# A minibinder for an HPt domain-containing protein from Flammeovirga

The target was an HPt domain-containing protein from Flammeovirga, possibly just one domain of it.

Target sequence: MEKTRIDLTYLETFAGGDKNFIKEMMERFLSDAPIQLTEIKQGIESKDWKVAYKSLHSFKSSVNFIAIQKIKDHVLSMEKMAKAEKDLDQLPQEYDKLENEIQLLINELKINLI

Starting binder sequence: SEARQRKARRLLAEATALAREAGNRSMARGATAFFGPPVANEDDYSDQAERILVPIIEYLRRTIRRLRAQ

Here is the predicted structure of the unmutated complex.
């Protein structure tokens, strides 16, 4: 049976009943996230850690719209690794985990927006 | 930088004021807690505040226009 992986309670409470606000914020995330993930992947694959850091930094802003703490923490962890240039050998695997998490989120958001 | 921090604070204040004008007191009350800096790094937030706050401001301006047209 379906089970949502997202908890939008905080965003819904903040929006004060404005369903159009929630819809527009989620549509913005759906539009932006695939592009931003590709940029992160390219930075990691090319071992361009400044690009990886900057793209992770931008993506952190985008996931803040969704207010899902687990995803925010994962992006922050990867950003710190790229910025400090520590544990860099883990970044490709952490990207694969993040991509899977974000794809599941995208699928759930599309279901809830229809 | 101080300039980015000042811009971020101005954008947050604008979003808060627009939420109040749109009649959404929950959003106005919660704006800092929801869209304010992450706990760990205000400079990091300041660099990206425009990405977060400008779409919200644009949404709220459209909402206010719709309410005024009714």

Every structure and binding outcome described here was predicted by computation, and none was measured.

## The binder's helices and the loop at position 24

Round 1 made the mutation A49->D in helix 3 of the starting binder, which served as the first reference. Predicted affinity fell sharply. A49 had made no consistent contact with the target, and with aspartate there the model could not place the binder reliably. The contacts therefore did not explain the loss, and the mutation was dropped.

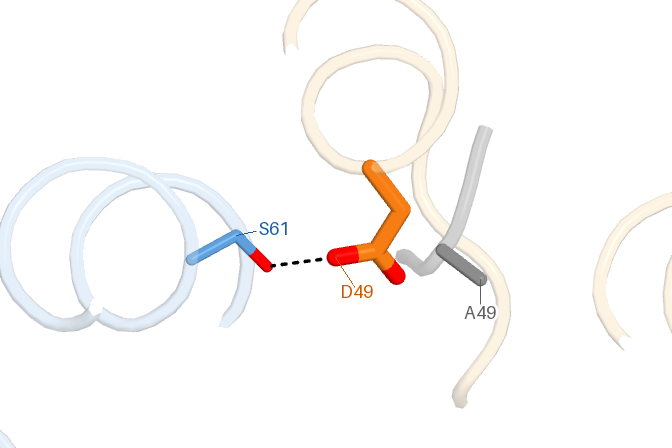
The binder's A49->D near target S61, with the old side chain in gray, the new one in orange and the target residue in blue. The close-ups each come from a single predicted structure, whose polar contacts are dashed; a bond that most other predictions lack is treated as absent in the text.

Round 2 introduced A31->I in helix 2, which was predicted to boost binding. The alanine had only grazed target F14, whereas isoleucine rested against it. A larger hydrocarbon side chain probably covered more of that aromatic ring, which would favor burying it away from water. Although binder F34 lost its contact with target Y10, this variant became the reference.

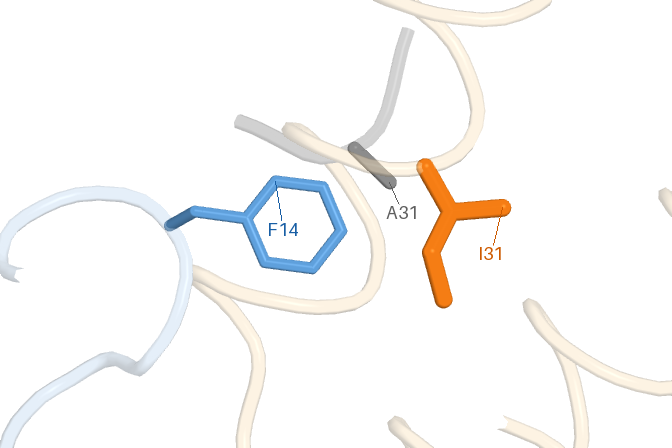
The binder's A31->I beside target F14.

In round 3, N24->D, in the loop before helix 2, came out behind in the prediction. Asparagine had formed a hydrogen bond to the backbone of target A15. Aspartate gave up that bond and brought a negative charge close to target D18, so repulsion was a plausible cause. Neighboring contacts also shifted: binder M27 left target A15, and binder S26 bonded to the backbone of target G16. The reference stood.

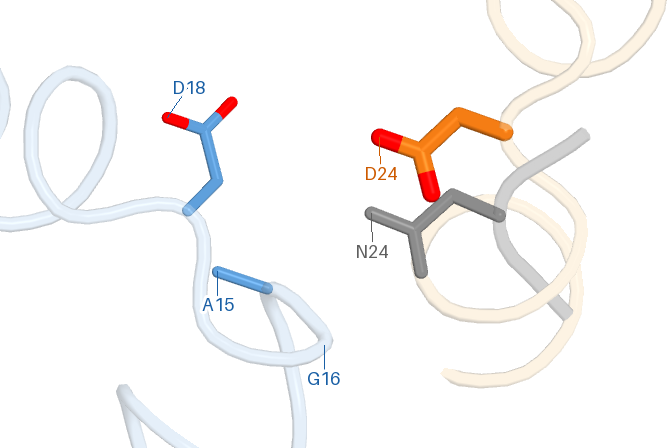
The binder's N24->D with target A15, G16 and D18.

Round 4 tried N24->T, and predicted affinity stayed about level. Threonine held no lasting contact with the target, but binder S26 gained a hydrogen bond to the backbone of target F14, and binder M27 settled against target D18. The asparagine's bond thus appeared dispensable, which suggested that the added charge had been the greater problem in round 3. With no gain on offer, N24 was retained.

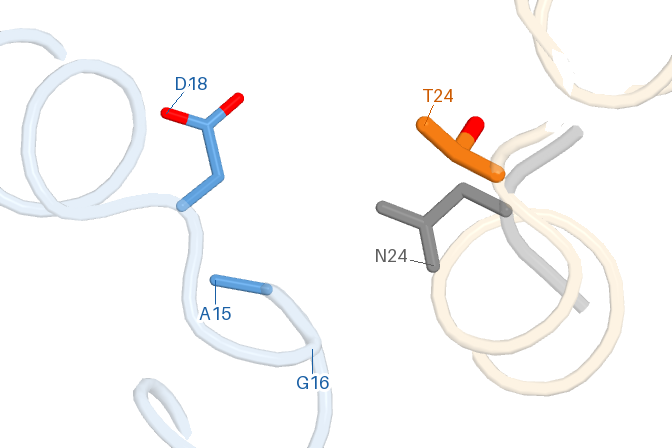
The binder's N24->T with target A15, G16 and D18.

## Arginine and aromatic side chains on the binder's helices

Round 5 placed R51->M in helix 3, leaving the binder less likely to bind, by the model. Arginine had lain against target Q36 and formed a hydrogen bond with target S58, while methionine only brushed them. Methionine kept much of the length but lacked the charged, hydrogen-bonding tip, which probably suited this polar patch. The mutation was not kept.

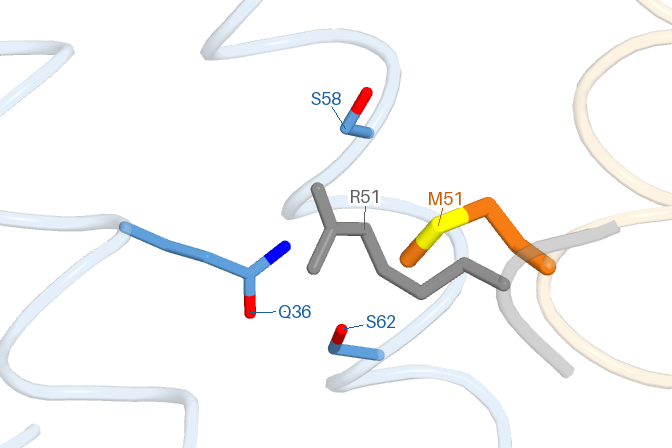
The binder's R51->M with target Q36, S58 and S62.

Round 6 made Y59->K, farther along helix 3, and was predicted to diminish binding greatly. Tyrosine had nestled among target D18, N20, F21 and E24, with hydrogen bonds to D18 and the backbone of F21. The lysine variant yielded no trustworthy arrangement of the complex. A positive charge might have seemed a match for the acidic neighbors, but a flexible chain apparently could not replace a broad ring tipped with a hydroxyl. Y59 stayed.

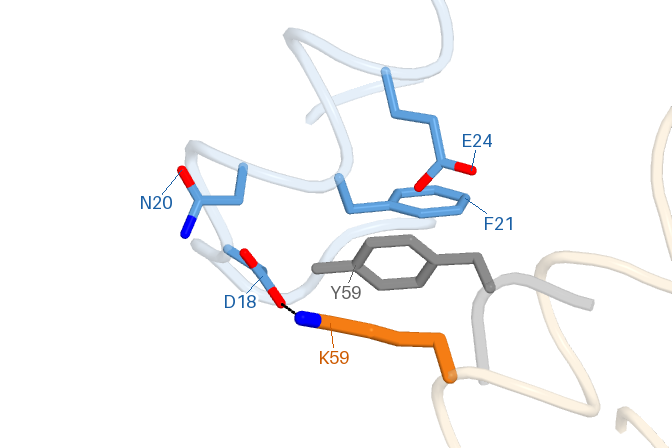
The binder's Y59->K with target D18, N20, F21 and E24.

In round 7, F34->L in helix 2 came out roughly even with the reference in the prediction. Phenylalanine had leaned on target N64 and F65, whereas leucine made only glancing contact with target Y10 and F14. Losing that packing at little cost suggested that the phenyl ring had contributed only modestly. The reference was unchanged.

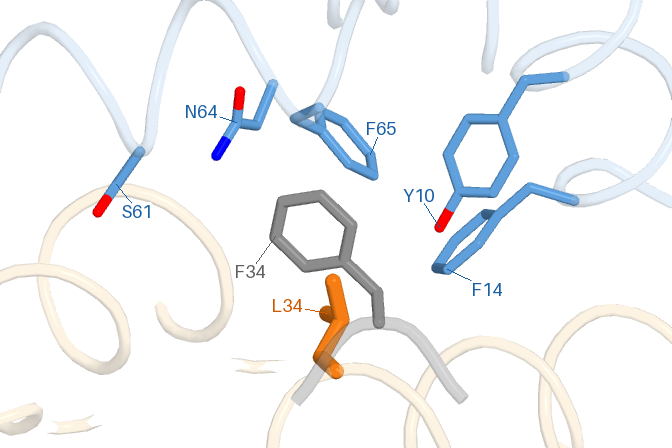
The binder's F34->L with target Y10, F14, S61, N64 and F65.

Round 8 tested Y59->L, and predicted affinity fell steeply. Leucine still lay against target F21 and E24 and also reached target M25, but the tyrosine's hydrogen bonds were gone, as was its packing with target D18 and N20. Taken with the lysine result, this implied that neither charge nor hydrophobicity alone sufficed at a site where tyrosine supplied both a flat surface and polar bonding. Leucine was discarded.

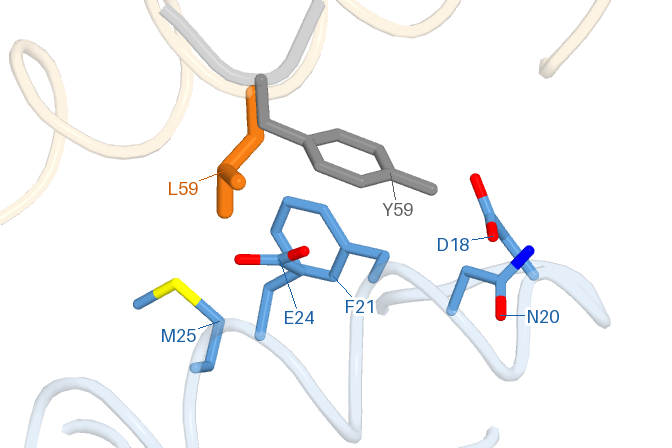
The binder's Y59->L with target D18, N20, F21, E24 and M25.

With R51->V in round 9, the binder came out far behind in the prediction. Valine touched target S61 in place of Q36 and S58. Elsewhere, binder M27 lost its backbone hydrogen bond to target F14, and binder F34 parted from target N64. A new salt bridge from binder D44 to target K60 and a hydrogen bond from binder D47 to target H57 evidently did not compensate. Valine, nonpolar like methionine, may have fared worse for being shorter and less suited to a helix. R51 remained.

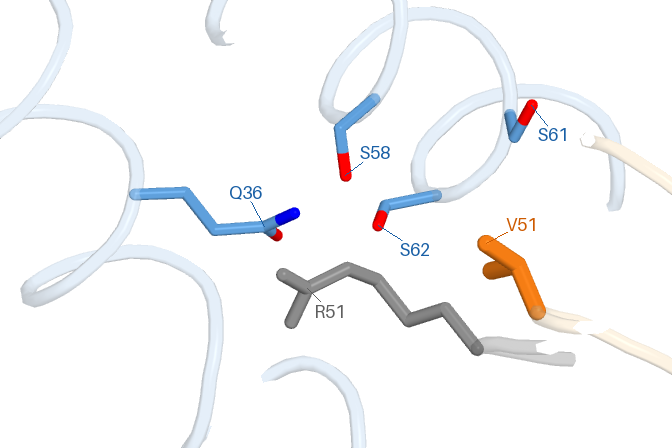
The binder's R51->V with target Q36, S58, S61 and S62.

Round 10 introduced F34->H, and predicted affinity rose. Phenylalanine had contacted target N64 and F65. Histidine kept the F65 contact while both resting against target Y10 and forming a hydrogen bond with it. Since leucine had made little difference, the gain plausibly came from a ring that could pack and also pair with a polar group. The design carrying A31->I and F34->H became the reference.

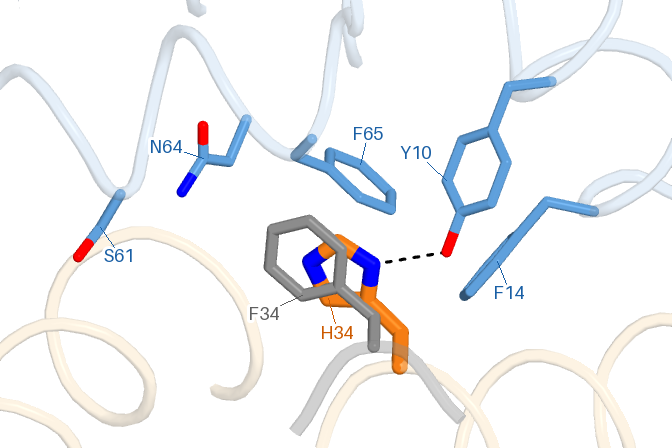
The binder's F34->H with target Y10, F14, S61, N64 and F65.

## The loop before helix 3 and its flanking helices

Round 11 applied A49->D to this new reference, and the variant was about as likely to bind, by the model. Neither residue engaged the target consistently, though binder I56 gained contact with target F65. The mutation was not adopted. Its contrast with round 1, which the contacts left unexplained, showed that one substitution could be judged very differently in closely related sequences.

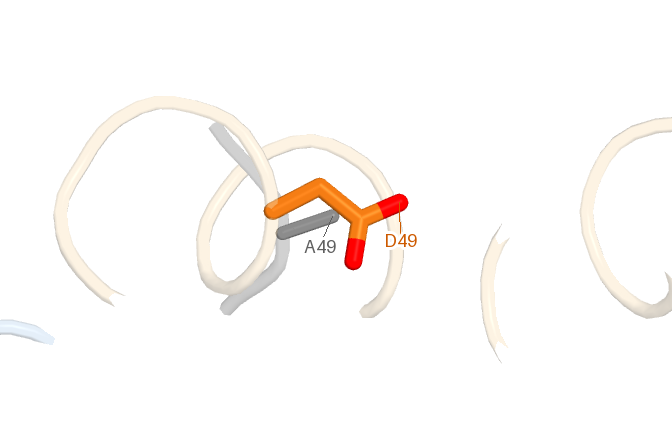
The binder's A49->D, with no target residue near enough to be drawn.

Round 12 made G30->Y in helix 2, a mutation predicted to diminish binding severely. Glycine had sat just within reach of target F14, and with tyrosine the model found no dependable binding position. The helix probably passed too close to the target here to accommodate a large ring, so glycine was kept.

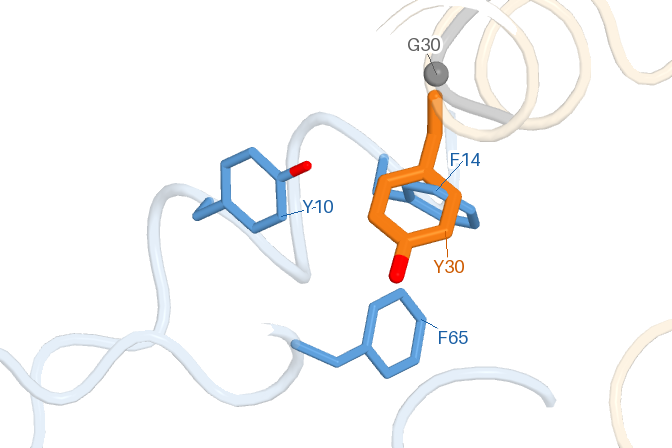
The binder's G30->Y with target Y10, F14 and F65, the variant superimposed on the earlier design's pose.

In round 13, D43->A, in the loop before helix 3, left predicted affinity essentially unchanged. Aspartate had formed a salt bridge with target K54, while alanine merely skimmed target H57. A salt bridge appeared between binder E58 and target R28 and may have offset the loss, or the original pairing may have been worth little. The reference kept D43.

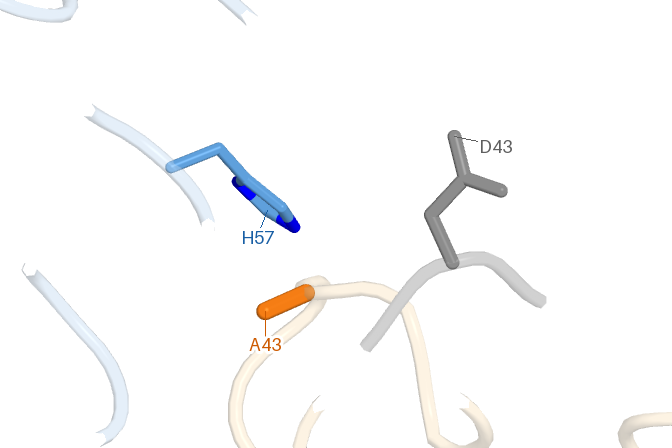
The binder's D43->A near target H57, with the old binder superimposed on the new pose.

Round 14 put P55->G into helix 3 and came out ahead in the prediction. Proline had pressed against target R28, whereas glycine only lightly met target M25 and R28. Elsewhere, binder H34 gained contact with target N64, the backbone of binder D43 bonded to target H57, and binder S46 bonded to target S61. Hydrogen bonds from binder D44 to target H57 and from binder R51 to target S58 disappeared. Because proline tends to distort a helix, its removal may have let the binder settle more favorably. This variant became the reference.

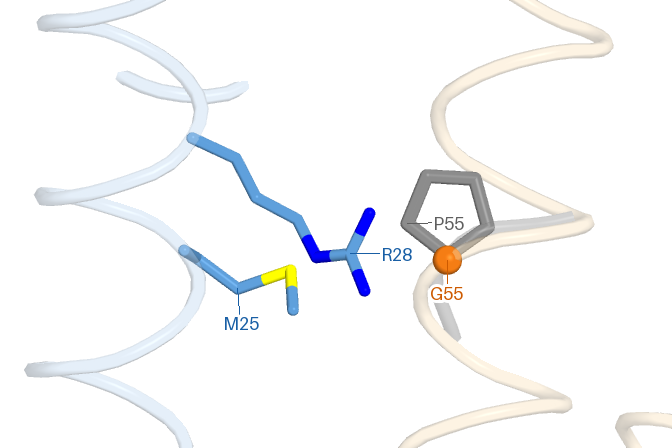
The binder's P55->G with target M25 and R28.

Round 15 repeated R51->M on the updated reference, making the binder much less likely to bind, by the model. Arginine now lay against target D32 and formed a salt bridge with it, while methionine found no stable partner. The penalty exceeded that of round 5, perhaps because a charge pair was now being removed. Arginine was retained, having outperformed each nonpolar replacement tried.

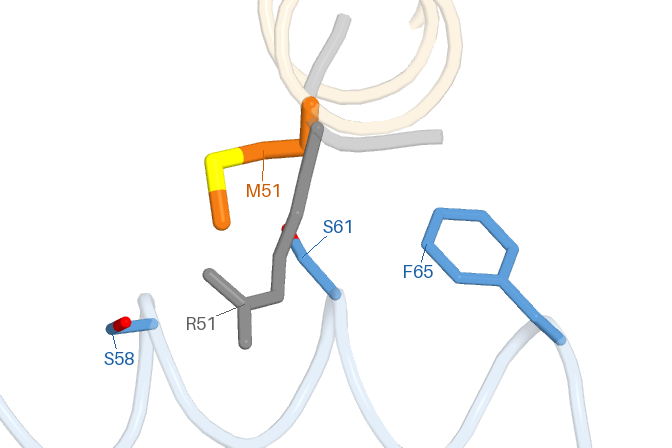
The binder's R51->M with target S58, S61 and F65, the old binder superimposed on the new pose.

Round 16 tested S46->Y in the loop before helix 3, and predicted affinity fell a long way. Serine had formed a hydrogen bond with target S61, but tyrosine made no persistent contact. Binder D43 also lost its backbone bond to target H57, binder H34 left target N64, and binder F35 moved from target F14 to F65. The bulky ring probably disturbed how the loop sat, with effects reaching helix 2. The mutation was set aside.

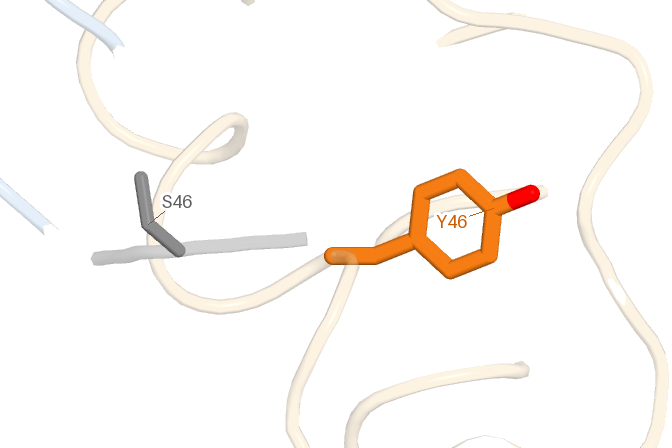
The binder's S46->Y, with the old binder superimposed on the new pose and no target residue near enough to be drawn.

## The whole interface

The best design overall was the reference from round 14, carrying A31->I, F34->H and P55->G. It came out far ahead of the start in the prediction, and its interface was modelled with confidence.

Final binder sequence: SEARQRKARRLLAEATALAREAGNRSMARGITAHFGPPVANEDDYSDQAERILVGIIEYLRRTIRRLRAQ

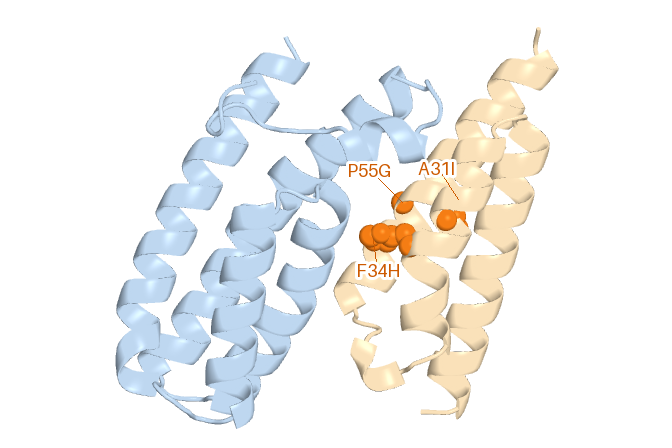
The final complex, with the target in pale blue, the binder in pale orange and the side chains that differ from the start as orange spheres.

The predictions favored a binder that covered the target's aromatic patch of F14, F21 and F65 with hydrophobic side chains. Binder M27, I31, F35, I52 and I56 filled that role, although only position 31 was varied. At the edges of the patch, the model preferred rings that could also form hydrogen bonds: binder H34 against target Y10, and binder Y59 among target D18, N20, F21 and E24.

On the target's polar surface, the predictions favored arginine at binder position 51, paired with target D32, and a small hydrogen-bonding serine at binder position 46, facing target S61. Binder Q48 bonded to target D32 and S62, and binder E58 and R62 formed salt bridges with target R28 and E24, respectively, but their importance went untested. Within helix 3, glycine was preferred to proline at position 55.

The binder changes to avoid, by the model, were a negative charge at position 24 beside target D18, a bulky ring at 30 or 46, a nonpolar side chain at 51, and the loss of tyrosine's combined packing and hydrogen bonding at 59.